# Substitutions in a nanobody modelled against an integrase DNA-binding domain-containing protein

The target was an integrase DNA-binding domain-containing protein from Gammaproteobacteria, and the sequence used may represent one domain of it. The site was a largely helical surface with adjoining loops, carrying both nonpolar and charged side chains.

Target sequence: MAILITQDRQVANLTPPEGKSRITVSVKSKVGSGLSVESRSGSQTKSWIYRPYLNGKQIKITLGSYPAMTLSQAREAHADALALVKQGIDPRYARKMATEKQQNEQMPIFSQL

Starting nanobody sequence: QVQLQESGGGLVQAGGSLRLSCAASERLDHINVLGWYRQAPGKEREFVATINTGGNTLYADSVKGRFTISRDNAKNTVYLQMNSLKPEDTAVYYCAAIRFTGARLKAYWGQGTQVTVSS

Structure prediction before any mutation:
């Protein structure tokens, strides 16, 4: 039986069935398909997953983690990633490139005057 | 809103070279990732090259060794040097700017410039 996430309470209560290390459940989104949430045995956080097709191949994009990223925020991130994928952009590479920038930019300057 | 304007497209014989330019309405160091994409008729838009603010680059396998992306922060301009052009490089080339604000991301596109490589 397929379960569809429509409300935050369903995400909060999501746990793997007995004997399984994880469960992945589809999340209702206004902008399209492929959004899901993954809950793992022994973890209090859950992963927001987007699995679009790009160049004929399914890819997996981790959008963020529940509860730091709420259901509403996951739907926003999904919409952003879906728009990029429709335009031929792989959001994973875009994030990797942007992350490298942030690691290299911090340089405190102290005045001695 | 980032505005982008490409230039430098045109008709070139196979084996030739072109340099595309993309002028941005904002400082390039305020844009997380800049890049070039292309779209041939009846095909999906495909990745060509990207460059971040630190100068790190990524290329599609089909253009590696032939194309070079670069940026000039003083001129707010991104370049694509295209060498050893082939007929299969024929496409509309789009400049893209990808900006992140927290977990949100947005792409901005230019209008595109036509590159036609004759055999």
């Amino acid at each position: 039986m397929a379960i569809l996430i429509t409300q935050d309470r369903q995400v909060a209560n999501l746990t793997p069935p007995e004997g399984k290390s994880r469960i992945t459940v589809s999340v209702k989104s206004k902008v399209g398909s492929g959004l899901s949430v993954e809950s793992r045995s022994g973890s209090q956080t859950k992963s927001w997953i987007y699995r679009p097709y790009l160049n004929g191949k399914q890819i997996k994009i981790t959008l963020g983690s529940y509860p730091a990223m709420t259901l509403s925020q996951a739907r926003e991130a999904h919409a952003d990633a879906l728009a990029l994928v429709k335009q031929g952009i792989d959001p994973r590479y875009a994030r990797k490139m942007a992350t490298e920038k942030q690691q290299n930019e911090q340089m405190p300057i102290f005045s001695q005057l | 809103q980032v505005q982008l304007q490409e230039s430098g497209g045109g008709l070139v014989q196979a084996g030739g070279s072109l340099r595309l330019s993309c002028a941005a309405s904002e400082r390039l160091d305020h844009i997380n990732v800049l890049g070039w994409y292309r779209q041939a008729p009846g095909k999906e838009r495909e990745f060509v090259a990207t460059i971040n603010t630190g100068g790190n680059t990524l290329y599609a396998d089909s253009v590696k060794g032939r194309f070079t992306i670069s940026r000039d922060n003083a001129k707010n301009t991104v370049y694509l040097q295209m060498n050893s052009l082939k007929p299969e490089d024929t496409a509309v080339y789009y400049c893209a700017a990808i900006r992140f604000t927290g977990a949100r991301l947005k792409a901005y596109w230019g209008q595109g410039t036509q590159v036609t490589v004759s055999s």

All structures and effects on binding described here were computed, not measured. Residues were numbered sequentially along each chain rather than by an antibody scheme.

In the starting model, the binder's CDR1 and CDR2 loops lay against target Y93, M97 and A98. CDR3 spanned the surface from target E76 and D80 to A98, while the framework covered target Q87 and I89. Each mutant was made from the incumbent, the best design up to that point, and compared with it. All substitutions were in the binder.

## D29Y

D29Y was predicted to have essentially no effect on binding. Neither the aspartate nor the tyrosine at this CDR1 position made a lasting contact with the target, which probably explained why exchanging a negative charge for an aromatic ring mattered so little. The starting design remained the incumbent.

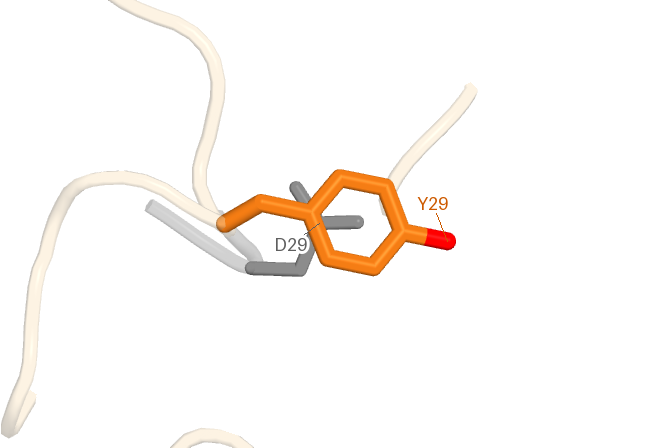
D29Y in close-up, with the old side chain gray and the new one orange; target residues, blue in close-ups, were too distant to be drawn. Dashes in these pictures mark polar contacts in a single prediction; a bond that most other predictions lack is treated as absent in the text.

## R104D

After R104D, the predicted affinity for the target was much lower. In CDR3, R104 had lain against target E76 and D80 and formed salt bridges with both. The mutant could not be placed reliably on the target, so its contacts were unknown. A short, acidic side chain would presumably forfeit those bridges and repel the two carboxylates.

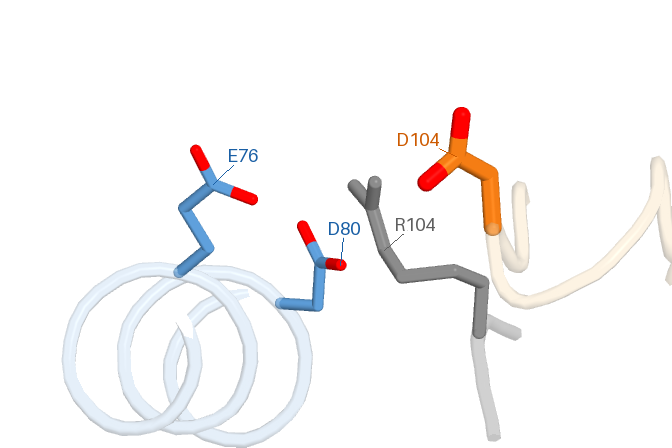
R104D beside target E76 and D80.

## N52W

The modelling suggested that N52W may render the binder far less potent at binding than the incumbent. N52, in CDR2, had rested against target M97 and hydrogen-bonded to its backbone. No dependable complex emerged with tryptophan, whose large indole may not have fitted where a compact amide approached the target's main chain.

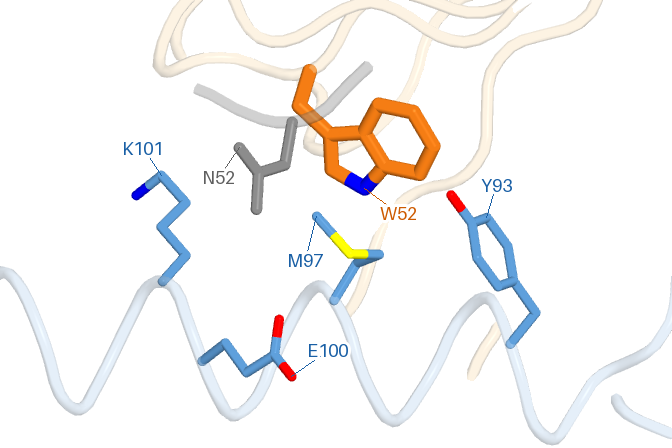
N52W with target Y93, M97, E100 and K101.

## N52I

N52I was evaluated, and predicted affinity worsened sharply. The mutant's position on the target was uncertain. Isoleucine is close to asparagine in size, but its branched, nonpolar side chain cannot hydrogen-bond to the backbone of target M97. This suggested that polarity or shape mattered here as well as bulk.

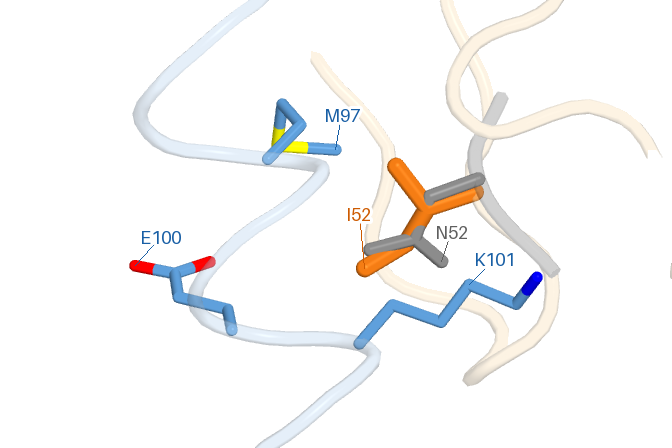
N52I with target M97, E100 and K101.

## N52Y

N52Y greatly weakened predicted binding, and again no trustworthy arrangement of the complex was obtained. Tyrosine can donate a hydrogen bond, but its hydroxyl sits much farther out than the amide of asparagine. All three replacements were consistent with a need for a short polar group beside the target backbone, and binder N52 was retained.

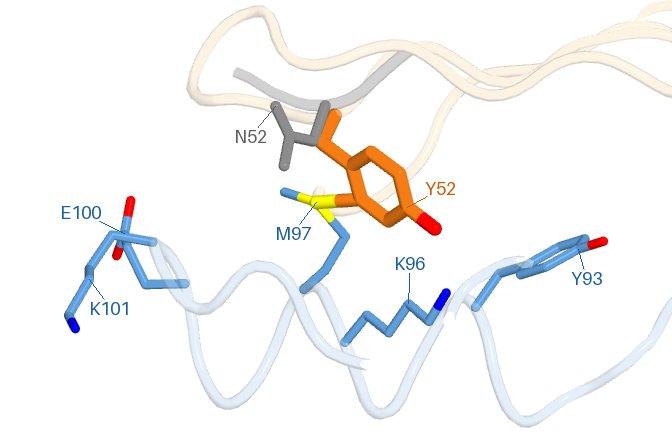
N52Y among target Y93, K96, M97, E100 and K101.

## A107V

After A107V, the computed affinity was much lower. A107, in CDR3, had only grazed target L84, Q87 and I89, and the valine mutant had no well-defined binding mode. Although such light contact might suggest a gap to fill, the result implied that there was little room for two more methyl groups.

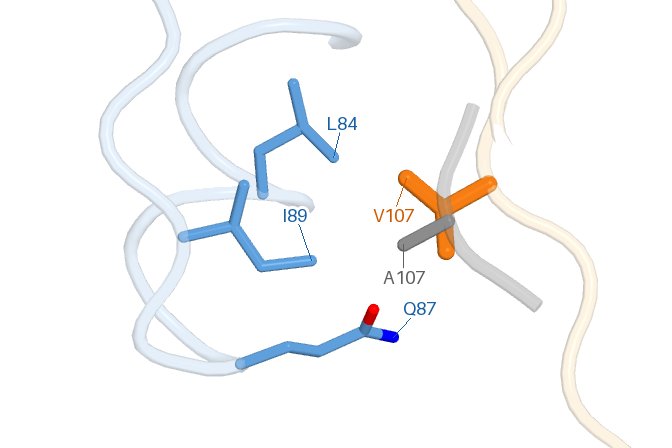
A107V near target L84, Q87 and I89.

## R99E

R99E was predicted to leave the binder about as potent at binding as the incumbent. Although it lay in CDR3 between two interface residues, binder I98 and F100, neither side chain engaged the target consistently. The charge reversal was probably tolerated for that reason, and it was not carried forward.

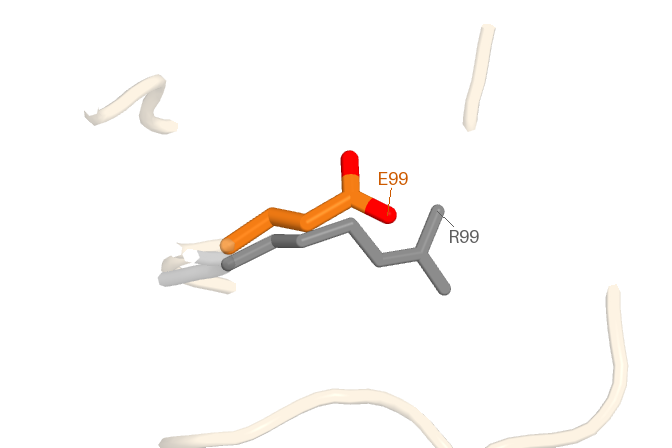
R99E, with no target residue near enough to be drawn.

## A107M

A107M was assessed, and modelled affinity fell steeply. The slight contacts of alanine with target L84, Q87 and I89 gave way to a complex that could not be modelled with confidence. Methionine is unbranched and flexible, yet it fared poorly like valine, which pointed to added volume as the likely shared problem.

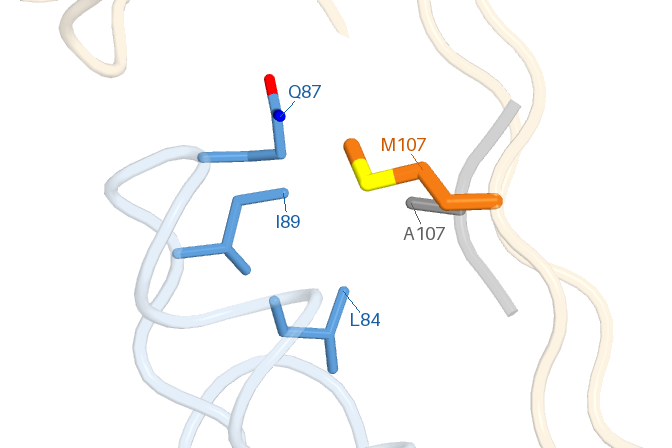
A107M beside target L84, Q87 and I89.

## L105R

L105R severely weakened binding in the prediction. In CDR3, L105 had leaned on target D80 and L84, with a hydrogen bond from its own backbone to D80. The mutant gave no reliable structure for comparison. Arginine might have been expected to suit target D80, but target R95 was also nearby and may have repelled the added positive charge.

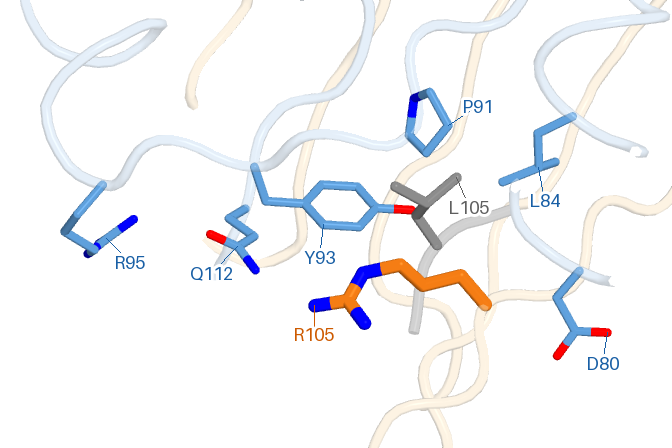
L105R with target D80, L84, P91, Y93, R95 and Q112.

## A103Y

After A103Y, the predicted affinity for the target was much higher. The CDR3 alanine had made only glancing contact with target M69, D80 and R95. Tyrosine settled against target M69, Q73 and E76 and formed a hydrogen bond with E76.

The ring apparently covered surface that a methyl group could not, while the hydroxyl offered a donor suited to an acidic neighbor. These gains seemed to outweigh the loss of packing between binder L105 and target D80. The A103Y mutant became the incumbent.

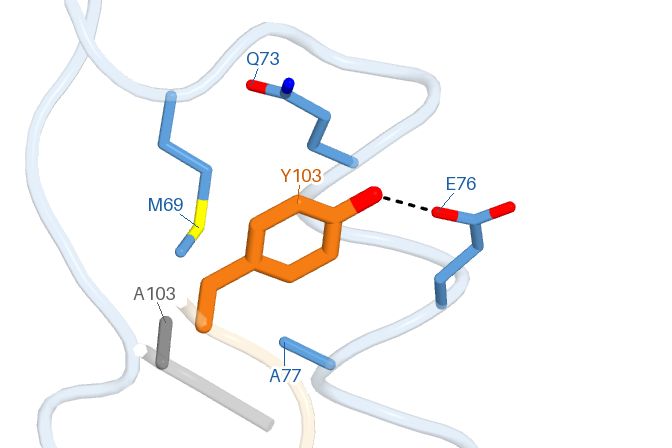
A103Y with target M69, Q73, E76 and A77.

## L34M

According to the model, L34M may leave the binder about as potent at binding as the A103Y incumbent. Neither hydrophobic side chain at this CDR1 position held a persistent contact with the target. Elsewhere, binder L105 gained a contact with target P91, without evident benefit. The substitution was not kept.

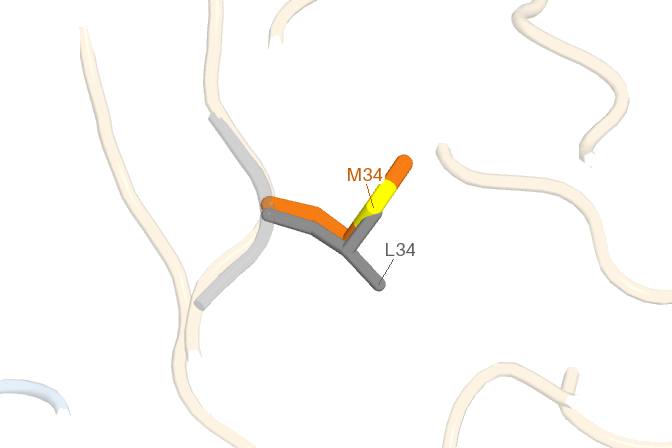
L34M, with no target residue within drawing distance.

## R104K

R104K was examined, and predicted affinity worsened greatly. Lysine kept the positive charge but only brushed target E76, D80 and R95, and arginine's salt bridges to the two acids disappeared. New contacts elsewhere did not compensate: binder L58 met target Y93, binder L105 met target D80, and the backbone of binder Y103 hydrogen-bonded to target R95.

Charge alone therefore seemed insufficient. Arginine's broad guanidinium can donate hydrogen bonds to two carboxylates at once, an arrangement probably harder for lysine's compact amino group.

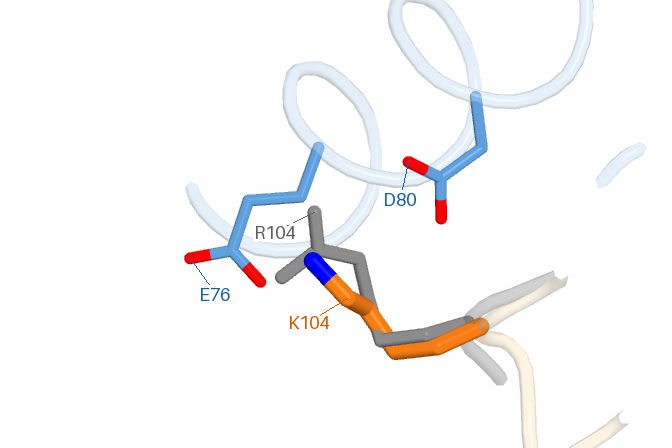
R104K next to target E76 and D80.

## L105E

L105E improved predicted binding. Glutamate preserved the backbone hydrogen bond to target D80 and the contact with target L84. It also restored packing against target D80 and added a salt bridge with target R95, although binder A107 lost its packing against target L84.

The methylene groups of glutamate plausibly took over part of leucine's nonpolar role while its carboxylate paired with the target arginine. This reading also fitted the large loss with L105R. The A103Y+L105E mutant became the incumbent.

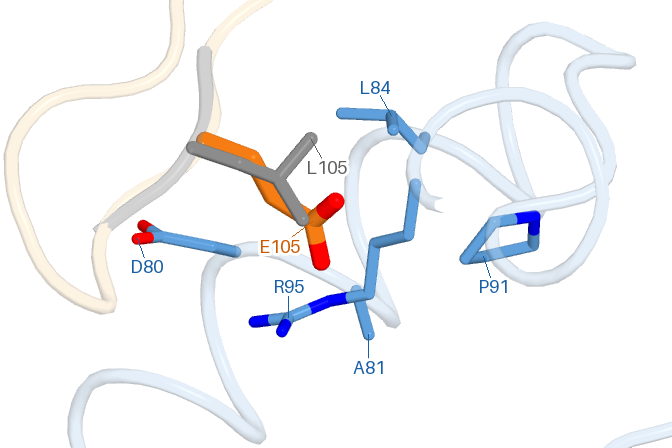
L105E among target D80, A81, L84, P91 and R95.

## F100K

After F100K, the modelled affinity was lower. The CDR3 phenylalanine had lain across target A94, R95 and A98, where two alanines and the aliphatic stem of an arginine offered a suitable surface for a ring. Lysine lost that packing and brought a positive charge close to target R95. Both changes may have contributed, and binder F100 was retained.

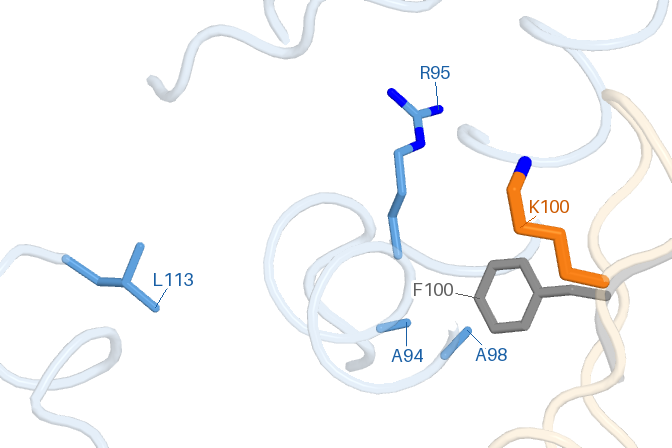
F100K with target A94, R95, A98 and L113.

## H30N

H30N appeared, in the prediction, to leave binding potency near that of the incumbent. Neither histidine nor asparagine formed a stable contact with the target. Like binder positions 29 and 34, this CDR1 position seemed to lie outside the interface. The incumbent was unchanged.

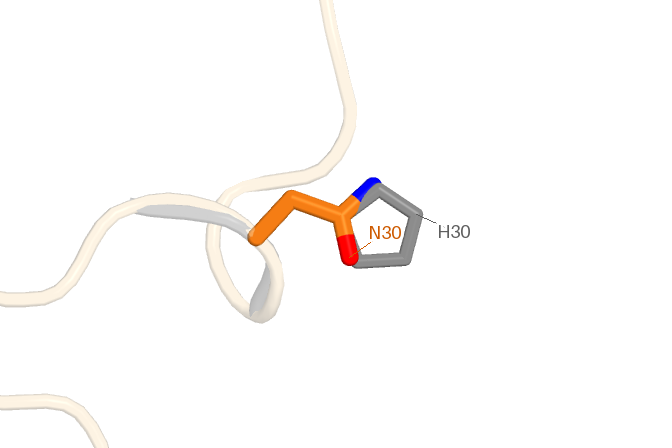
H30N, with no target residue close enough to appear.

## N56S

N56S was evaluated, and computed affinity was roughly maintained. N56, in CDR2, had rested against target E100, whereas the shorter serine only skimmed target M97, E100 and Q102. The original contact probably contributed little, in contrast to that of nearby binder N52. The substitution was not carried forward.

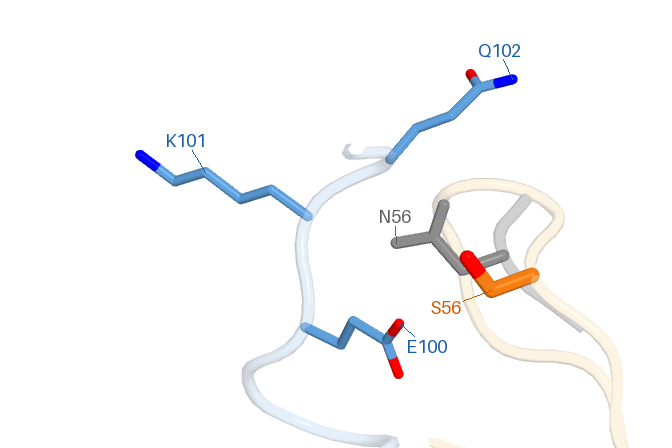
N56S near target E100, K101 and Q102.

## E105Y

E105Y weakened predicted binding. Tyrosine kept the backbone hydrogen bond to target D80 and spread over target D80, A81, L84 and R95, but the salt bridge with R95 was lost. Broader packing apparently did not replace the complementary charge. Glutamate, which had also outranked neutral leucine here, stayed in place.

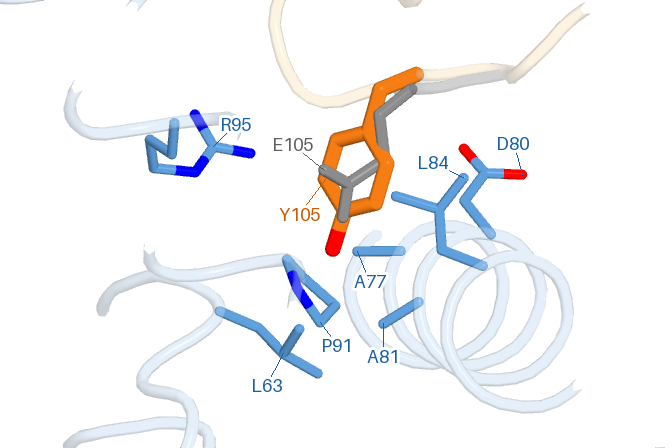
E105Y with target L63, A77, D80, A81, L84, P91 and R95.

## R104H

After R104H, the predicted affinity was lower. Histidine hydrogen-bonded to both target E76 and D80, but it packed only against E76 and formed neither of arginine's salt bridges, as expected of a shorter, mostly neutral side chain. The loss was milder than with lysine or aspartate, although each was compared with a different incumbent. Hydrogen bonding to both acids may have preserved part of arginine's role. Binder R104 was retained.

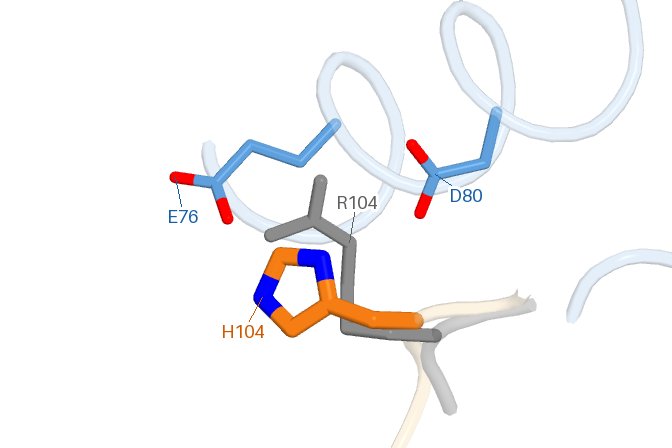
R104H beside target E76 and D80.

## The A103Y+L105E design

The best design in the series was A103Y+L105E, which ranked far above the start in predicted binding and had a confidently modelled interface. Each substitution had been introduced separately: A103Y gave a large predicted gain, and L105E improved on it.

Final nanobody sequence: QVQLQESGGGLVQAGGSLRLSCAASERLDHINVLGWYRQAPGKEREFVATINTGGNTLYADSVKGRFTISRDNAKNTVYLQMNSLKPEDTAVYYCAAIRFTGYREKAYWGQGTQVTVSS

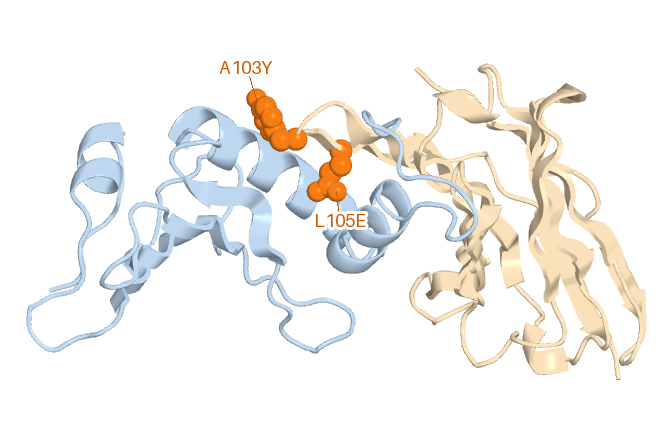
The whole final complex, with the target pale blue, the binder pale orange and the side chains introduced by A103Y+L105E as orange spheres.

## What the predictions favored against this target

The predictions favored a CDR3 matched closely to the local chemistry of the target helices. Binder position 103 was better served by tyrosine, which reached target M69 and Q73 and hydrogen-bonded to target E76. The next two positions preferred opposite charges: arginine at 104 to bridge target E76 and D80, and glutamate at 105 to pair with target R95 while resting against target L84. Position 100 favored an aromatic ring over lysine against target A94, R95 and A98, and position 107 favored the small side chain of alanine.

In CDR2, the preferred residue at 52 was asparagine, which hydrogen-bonded to the backbone of target M97 and E100 in the final model. Binder N32, V33 and L58 covered the patch at target M97 and A98, while binder Y37, I98 and W109 gathered around target I89, with W109 also hydrogen-bonding to target Q87. These supporting positions were not varied, so their preferences remained unknown.

The substitutions tried at binder positions 29, 30, 34, 56 and 99 made little difference. The predictions argued against bulky or nonpolar residues at 52, larger side chains at 107, positive charge near target R95 at 100 or 105, and replacement of the arginine at 104, even by lysine.